Mutations in a minibinder against a YbaK domain protein

The target was a YbaK/aminoacyl-tRNA synthetase-associated domain-containing protein from the Terrabacteria group.

Target sequence: MVIRISEELNKLEINYEIMDIDPKYSDTKEFCEKYSINPENAINSLLITSKNAIPKYVMTVIQATRRIDVNHKLKNLTGFKRLSFADSEKTKNITGMELGAVTPFGLQEMNISLYVDAPIMNLDYIILGGGVRSQKIKTTPEIFKKIQYCLISDISQ

Starting binder sequence: MTKNDILFALGLFVSQGKMTKEEYEEIEEALLDEIDEVDEFMEWLKENFPDIYDMVVKYEKENS

In silico complex, binder last:
Amino acid sequence: MVIRISEELNKLEINYEIMDIDPKYSDTKEFCEKYSINPENAINSLLITSKNAIPKYVMTVIQATRRIDVNHKLKNLTGFKRLSFADSEKTKNITGMELGAVTPFGLQEMNISLYVDAPIMNLDYIILGGGVRSQKIKTTPEIFKKIQYCLISDISQ
Amino acid sequence: MTKNDILFALGLFVSQGKMTKEEYEEIEEALLDEIDEVDEFMEWLKENFPDIYDMVVKYEKENS
Repeated sequence: MVIRISEELNKLEINYEIMDIDPKYSDTKEFCEKYSINPENAINSLLITSKNAIPKYVMTVIQATRRIDVNHKLKNLTGFKRLSFADSEKTKNITGMELGAVTPFGLQEMNISLYVDAPIMNLDYIILGGGVRSQKIKTTPEIFKKIQYCLISDISQ
Repeated sequence: MTKNDILFALGLFVSQGKMTKEEYEEIEEALLDEIDEVDEFMEWLKENFPDIYDMVVKYEKENS
């Protein structure tokens, strides 16, 4: 199911801008190059699975210039014995979001915890996926303080 | 280049649809369960999944 992201953002009274983009450049690296965006302000949202018989899922949020410490920090925080990345089809089936356009918003009804890398909170602005490949959302990291299912933590290398 | 570096790159690629689920699962198993040494894993990757090997090498060069 695709989440109506603007309705959630408006309900939270968060200032944001929708950026219409060419879907050809929706993946974060190509987006930054095409639109002259500082990669430190561009955000990847990645779905993580526990690889159990009954898998659990968490969403992680990281700057394009950083890497998640999957096998130490995130494993310890989640308590999962084994972590893996969800493929694009699984991510779409769980979140309703298009390939390469995943956003951390609208996950409360899906009972998916959100882990946000702590350095993001020092940024003046962030740009992240808009749920569809033709859109990005520009907003501030203060949005993560308003999301109840969010944990701001040190998850990067 | 560490196993975490490679694991993250692979995770990014599969979440972007740049490799299949089946490729990702086989490569992830090799990286985490079958081959202890990173250099040996990269040789295995080059022989068995050369396009994905090239993607990993390019990503690491661009993000070093």

All structures and outcomes here were computed predictions, and none was confirmed by experiment.

Trial 1. N4->R replaced an asparagine in the binder's first helix that hydrogen-bonded to the backbone of target I68 and V70 and lay against D69. In predicted binding, the starting design had a large advantage and stayed the incumbent. The variant could not be placed reliably on the target. A short amide probably fitted these backbone groups in a way that a long, charged arginine could not.

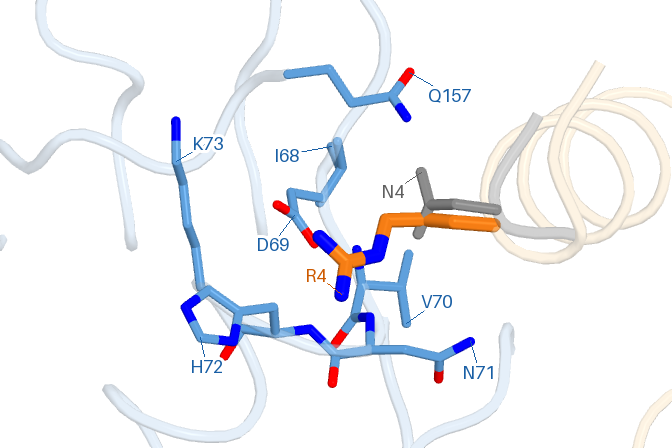
N4->R overlaid on the earlier pose near target I68, D69 and V70, with the old side chain gray, the new one orange and target residues blue. These views use one predicted model apiece and draw its polar contacts as dashes; some don't hold up in repeat predictions, and the text doesn't count them.

Trial 2. E25->D shortened an acidic residue in binder helix 2 that had no consistent contact with the target. The resulting complex was predicted to be tighter, and the variant became the incumbent. D25 grazed target K51. A carboxylate near that lysine may have helped, though so faint a contact was a weak explanation.

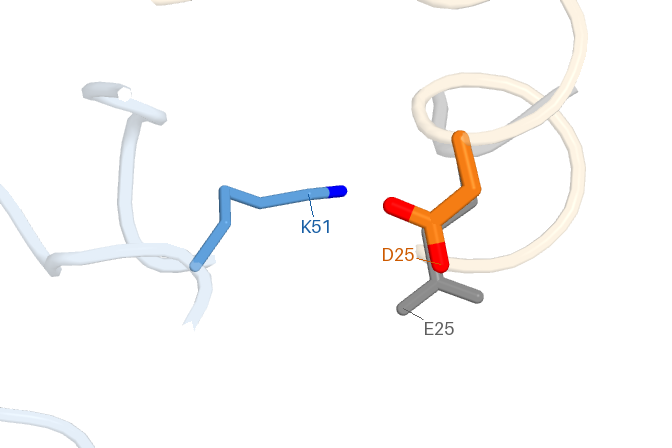
E25->D beside target K51.

Trial 3. L7->M, D25->E, E28->Q and L32->I came together. Binder L7 had rested on target V70, and E28 had formed salt bridges with target K51 and R82 and a hydrogen bond with S84. D25 had brushed target K51, and L32 target N71 and R82. With these mutations, expected affinity was far lower, and the incumbent stayed. No dependable pose emerged. Removing a charge beside basic target residues was a plausible cost, but it was not tested alone.

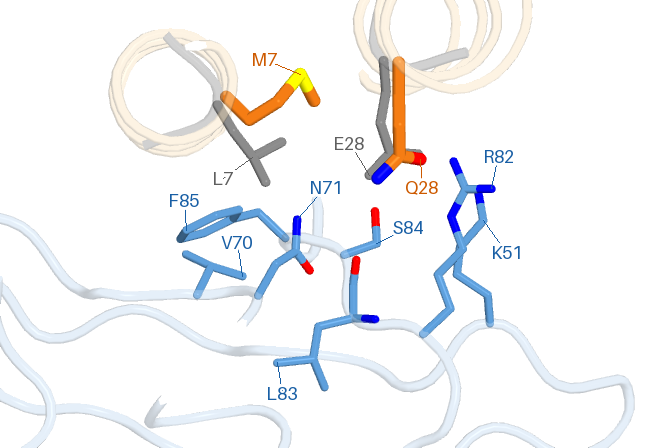
E28->Q and L7->M overlaid on the earlier pose, with target K51, V70, R82 and S84.

Trial 4. G17->E added a side chain in the loop after binder helix 1, where glycine had only skimmed target S88 and L99. Predicted binding favored the variant, which became the incumbent. E17 lay against both residues and hydrogen-bonded to S88. This apparently helped offset the loss of the backbone bond from binder V14 to target S88 and the salt bridge from binder K18 to target D27.

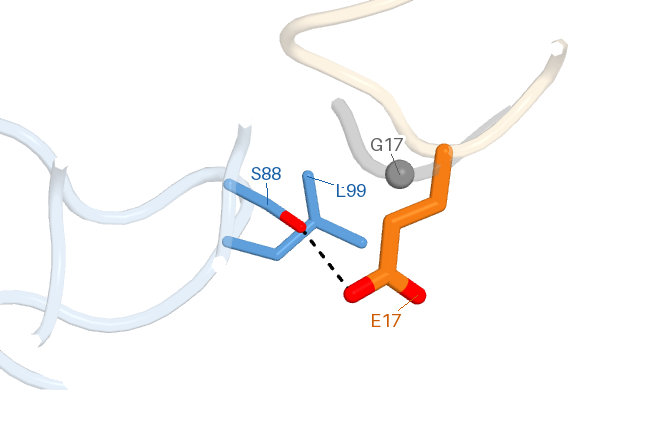
G17->E with target S88 and L99.

Trial 5. F8->H changed a helix 1 ring nestled against target L46, R67, I68 and F85. The modelled complex bound less tightly than the incumbent, and the mutation was dropped. H8 kept target R67 and I68 and hydrogen-bonded to the I68 backbone, but no longer reached L46 or F85. In this background, the polar bond seemed not to repay the lost hydrophobic contact.

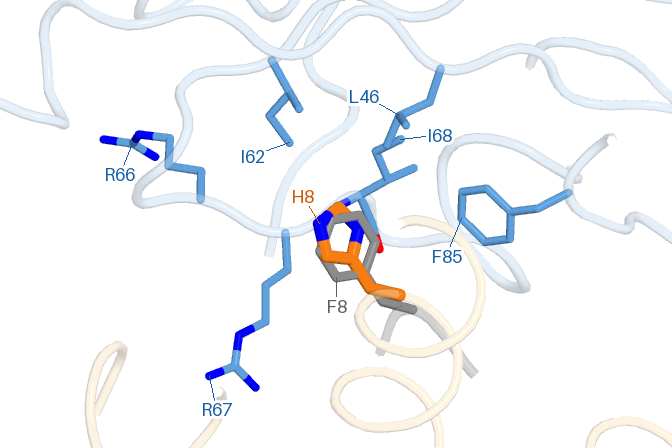
F8->H among target L46, R67, I68 and F85.

Trial 6. N4->F, D5->M, V14->W and E62->K were combined. Binder N4 had bonded to the backbone of target I68, V70 and N71, and D5 to target R67 and Q157. V14 had leaned on target D87, and E62 had paired with target K29. Predicted affinity fell sharply, so the incumbent stood. The variant's placement was uncertain. Losing the N4 amide and the acids facing target cations could each have contributed.

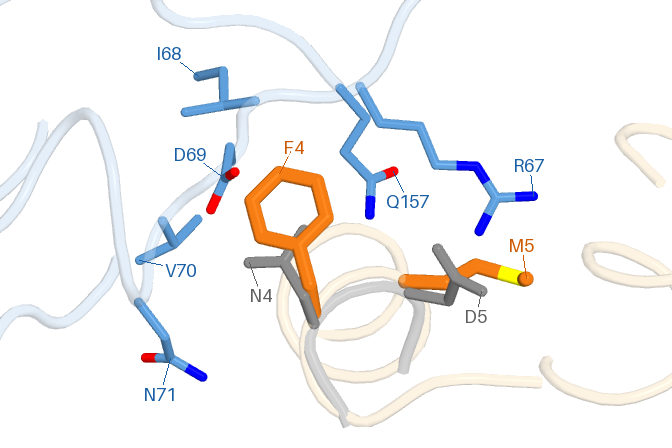
N4->F and D5->M overlaid on the earlier pose, near target R67, I68, V70 and Q157.

Trial 7. E60->M replaced a glutamate in binder helix 4 that formed a salt bridge with target R67. The incumbent held the advantage in computed binding and was kept. M60 made no lasting contact, and binder Y59 now lay against target R67 while D5 lost its close fit there. The missing charge pair probably mattered in this background.

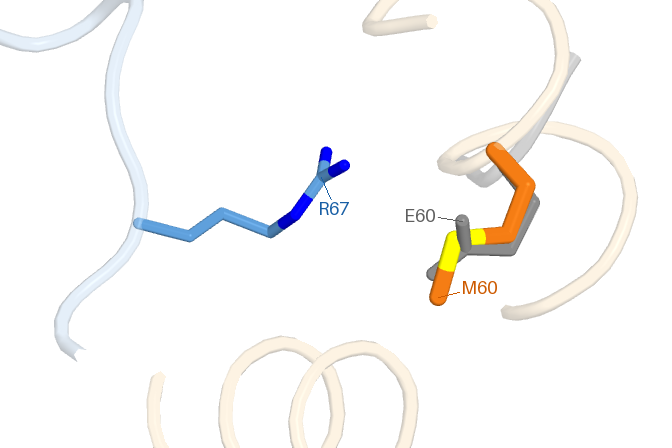
E60->M near target R67.

Trial 8. L7->Q, F8->L, L12->M and Y24->S were made together. Binder L7 had touched target V70, F8 the patch around target L46 and F85, and L12 the edge of target N44 and L46. Y24 had rested on target F85 and bonded to its backbone. The complex was predicted to be much weaker, and the incumbent remained. Its pose was unreliable. Stripping aromatic rings from around target F85 was a likely cause, though no single mutation could be blamed.

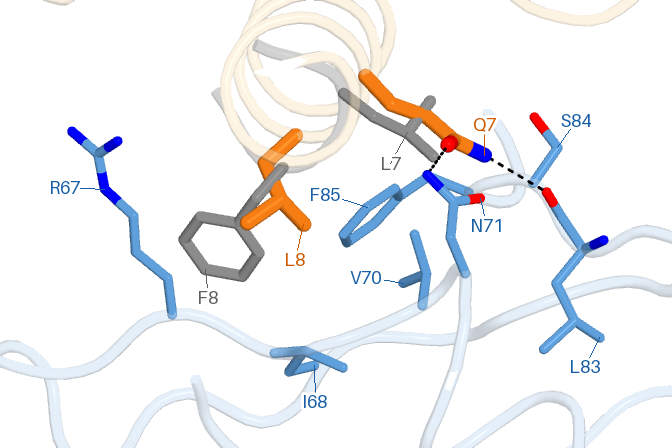
F8->L and L7->Q with target R67, I68, V70 and F85.

Trial 9. N4->H, D5->S, F8->D and E17->Y altered the binder residues that met, respectively, the target backbone around V70, target R67 and Q157, the L46 and F85 patch, and S88 and L99. Expected affinity was far lower, leaving the incumbent in place. No trustworthy arrangement was found. Among several possible costs, D8 would have put a charge against a largely hydrophobic surface.

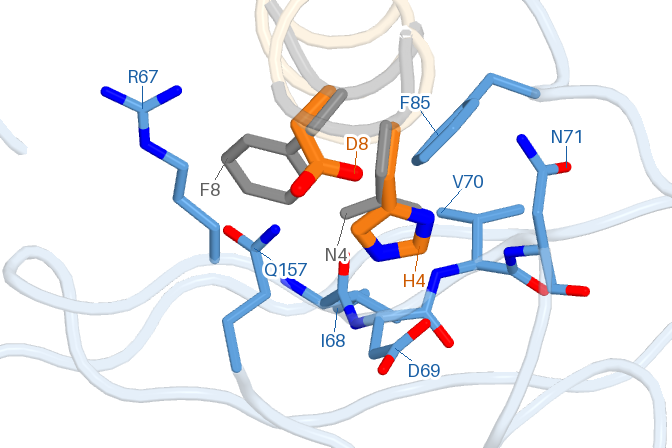
N4->H and F8->D overlaid on the earlier pose, near target I68, V70 and F85.

Trial 10. F8->H, E17->G, E34->K and E60->M came as a set. Binder F8 had contacted target L46, R67, I68 and F85, E17 target S88 and L99, and E60 target R67, while E34 had no regular partner. Predicted binding favored the variant, and all four mutations entered the incumbent. H8 again bonded to the target I68 backbone, G17 made only glancing contact, and K34 and M60 made none that persisted. The links from binder V14 to target S88 and binder K18 to target D27 returned. The contacts did not readily explain the gain: F8->H and E60->M had each been unfavorable alone, and E17->G undid an earlier improvement. The effects apparently depended on the surrounding sequence.

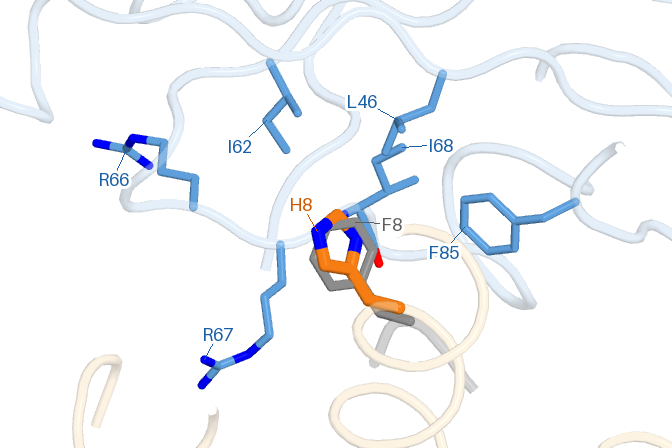
F8->H with target L46, R67, I68 and F85.

Trial 11. D5->E, K18->R, K21->R and D25->E all preserved charge. Binder D5 and K18 had formed salt bridges with target R67 and D27, K21 had lain against target D87, and D25 had grazed target K51. The modelled complex was weaker than the incumbent, which was retained. R21 kept its contact, but both salt bridges and the touch on K51 disappeared. Binder N4 also lost its bonds to the target I68 and V70 backbone. Side-chain length and shape therefore seemed to matter as well as charge.

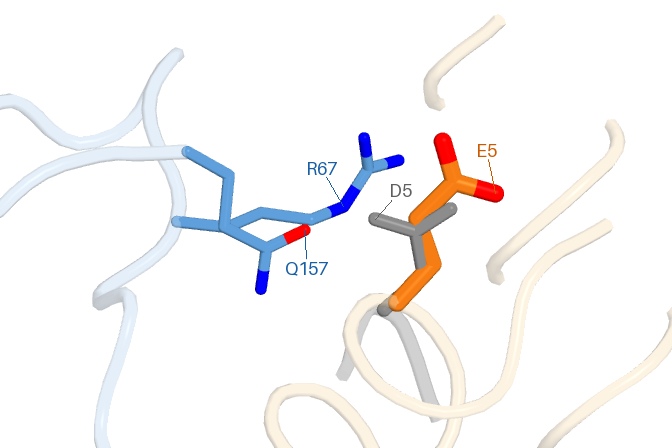
D5->E beside target R67 and Q157.

Trial 12. K61->R changed a helix 4 residue with no stable target contact. Predicted affinity was about the same, and the incumbent was kept. R61 likewise found no partner, as might be expected of a conservative swap outside the interface.

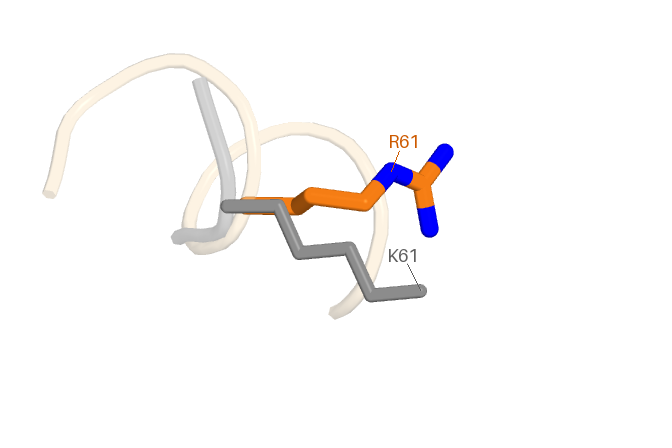
K61->R, with no target residue close enough to draw.

Trial 13. Y59->I replaced a helix 4 tyrosine that lightly touched target R67. In predicted binding, the advantage went to the incumbent, which stayed. I59 did not engage the target, and the backbone of binder N63 lost its hydrogen bond to target R67. The ring may have helped hold the binder's tail beside that arginine.

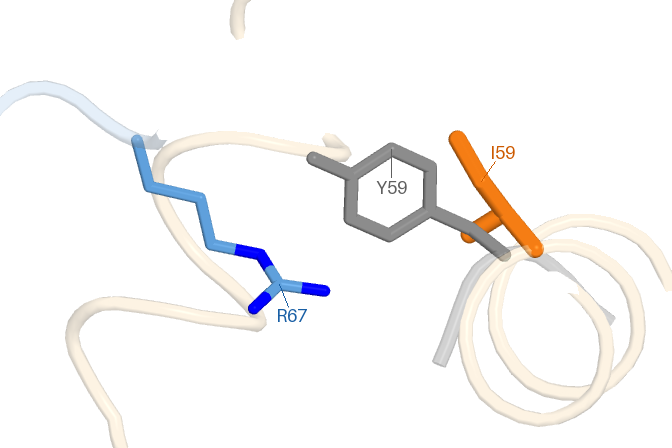
Y59->I near target R67.

Trial 14. E47->K reversed a charge in binder helix 3, at a position with no persistent target contact. The complex was predicted to bind about as tightly as the incumbent, and the mutation was not kept. K47 also stayed clear of the target, probably too far away for its charge to matter.

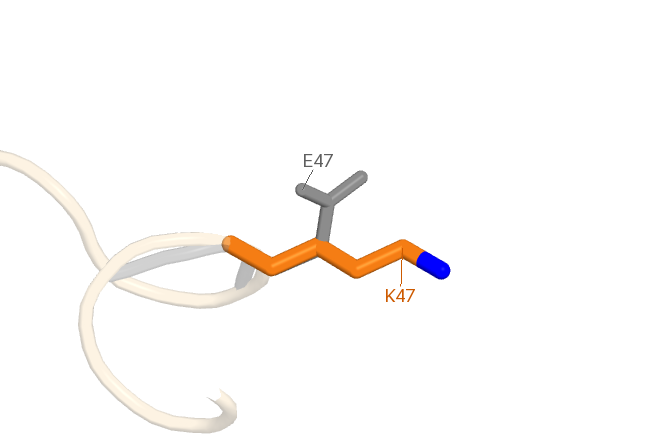
E47->K, with no target residue within drawing range.

Trial 15. S15->Q, M19->I, I27->T and K61->R were introduced together. Binder S15, in helix 1, had only brushed target L46, A86, S88, L99 and G100, and the others had no regular contacts. Expected affinity rose, and the variant became the incumbent. Q15 settled against target L46, L47 and T91 and hydrogen-bonded to the backbone of L47 and A86. Binder Y24 gained a bond to target S84, while I19, T27 and R61 stayed out of contact. A longer amide reaching the target backbone was a plausible explanation, but S15->Q was never isolated.

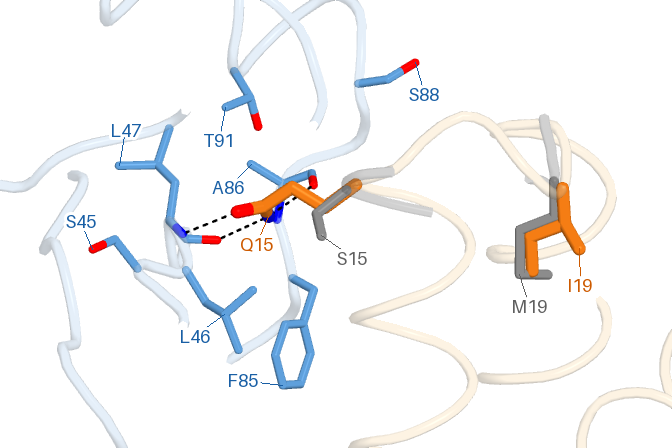
S15->Q and M19->I, with target L46, L47, A86 and T91.

Trial 16. N4->D, H8->Y, V14->L and N63->K were combined. Binder N4 had bonded to target I68, V70 and Q157, and H8 had met target R67 and I68. V14 had contacted target D87 and S88, and the N63 backbone target R67. Predicted binding strongly favored the incumbent, which was retained. Y8 added contact with target F85 and L14 kept the old partners, but D4 merely grazed target N71, and K63 brought a positive charge close to target R67. Repulsion may have contributed, as may the inability of aspartate to donate hydrogen bonds as asparagine does.

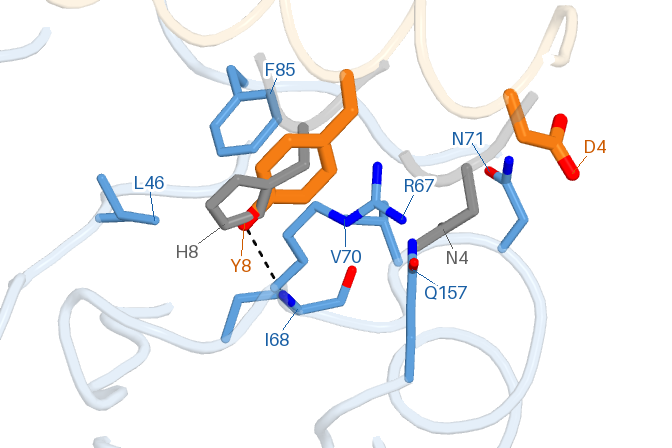
H8->Y and N4->D among target R67, I68, V70, N71 and F85.

The best design overall came from trial 15. It carried F8->H, S15->Q, M19->I, E25->D, I27->T, E34->K, E60->M and K61->R. Its interface was modelled confidently, and it was predicted to bind far better than the start.

Final binder sequence: MTKNDILHALGLFVQQGKITKEEYDETEEALLDKIDEVDEFMEWLKENFPDIYDMVVKYMRENS

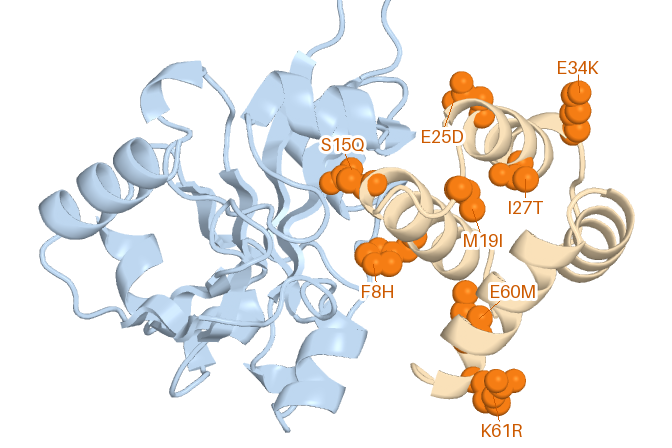
The final complex, with the target pale blue, the binder pale orange and side chains differing from the start as orange spheres.

The predictions favored a binder whose first helix offered neutral hydrogen-bonding groups to the target backbone. The clearest case was N4, beside target I68 and V70, since every variant that replaced it fared far worse. Q15 played a similar part at target L47 and A86, although its benefit was seen only within a set. Position 8 suited a ring against target R67 and I68, with the choice of histidine or phenylalanine depending on context. Binder L7 covered target V70, V14 met D87 and S88, and Y24 met S84 and F85.

Around these, the favored design matched the target's charges: binder D5 with R67, K18 with D27 and E30, D25 and E28 near K51, D33 with R82, and E62 with K29. It also kept the ring of Y59 beside target R67. The predictions argued against replacing N4, removing the aromatic rings, placing a positive charge near target R67, or assuming that swaps of equal charge were harmless at the interface. Binder positions 47 and 61 tolerated the changes tried.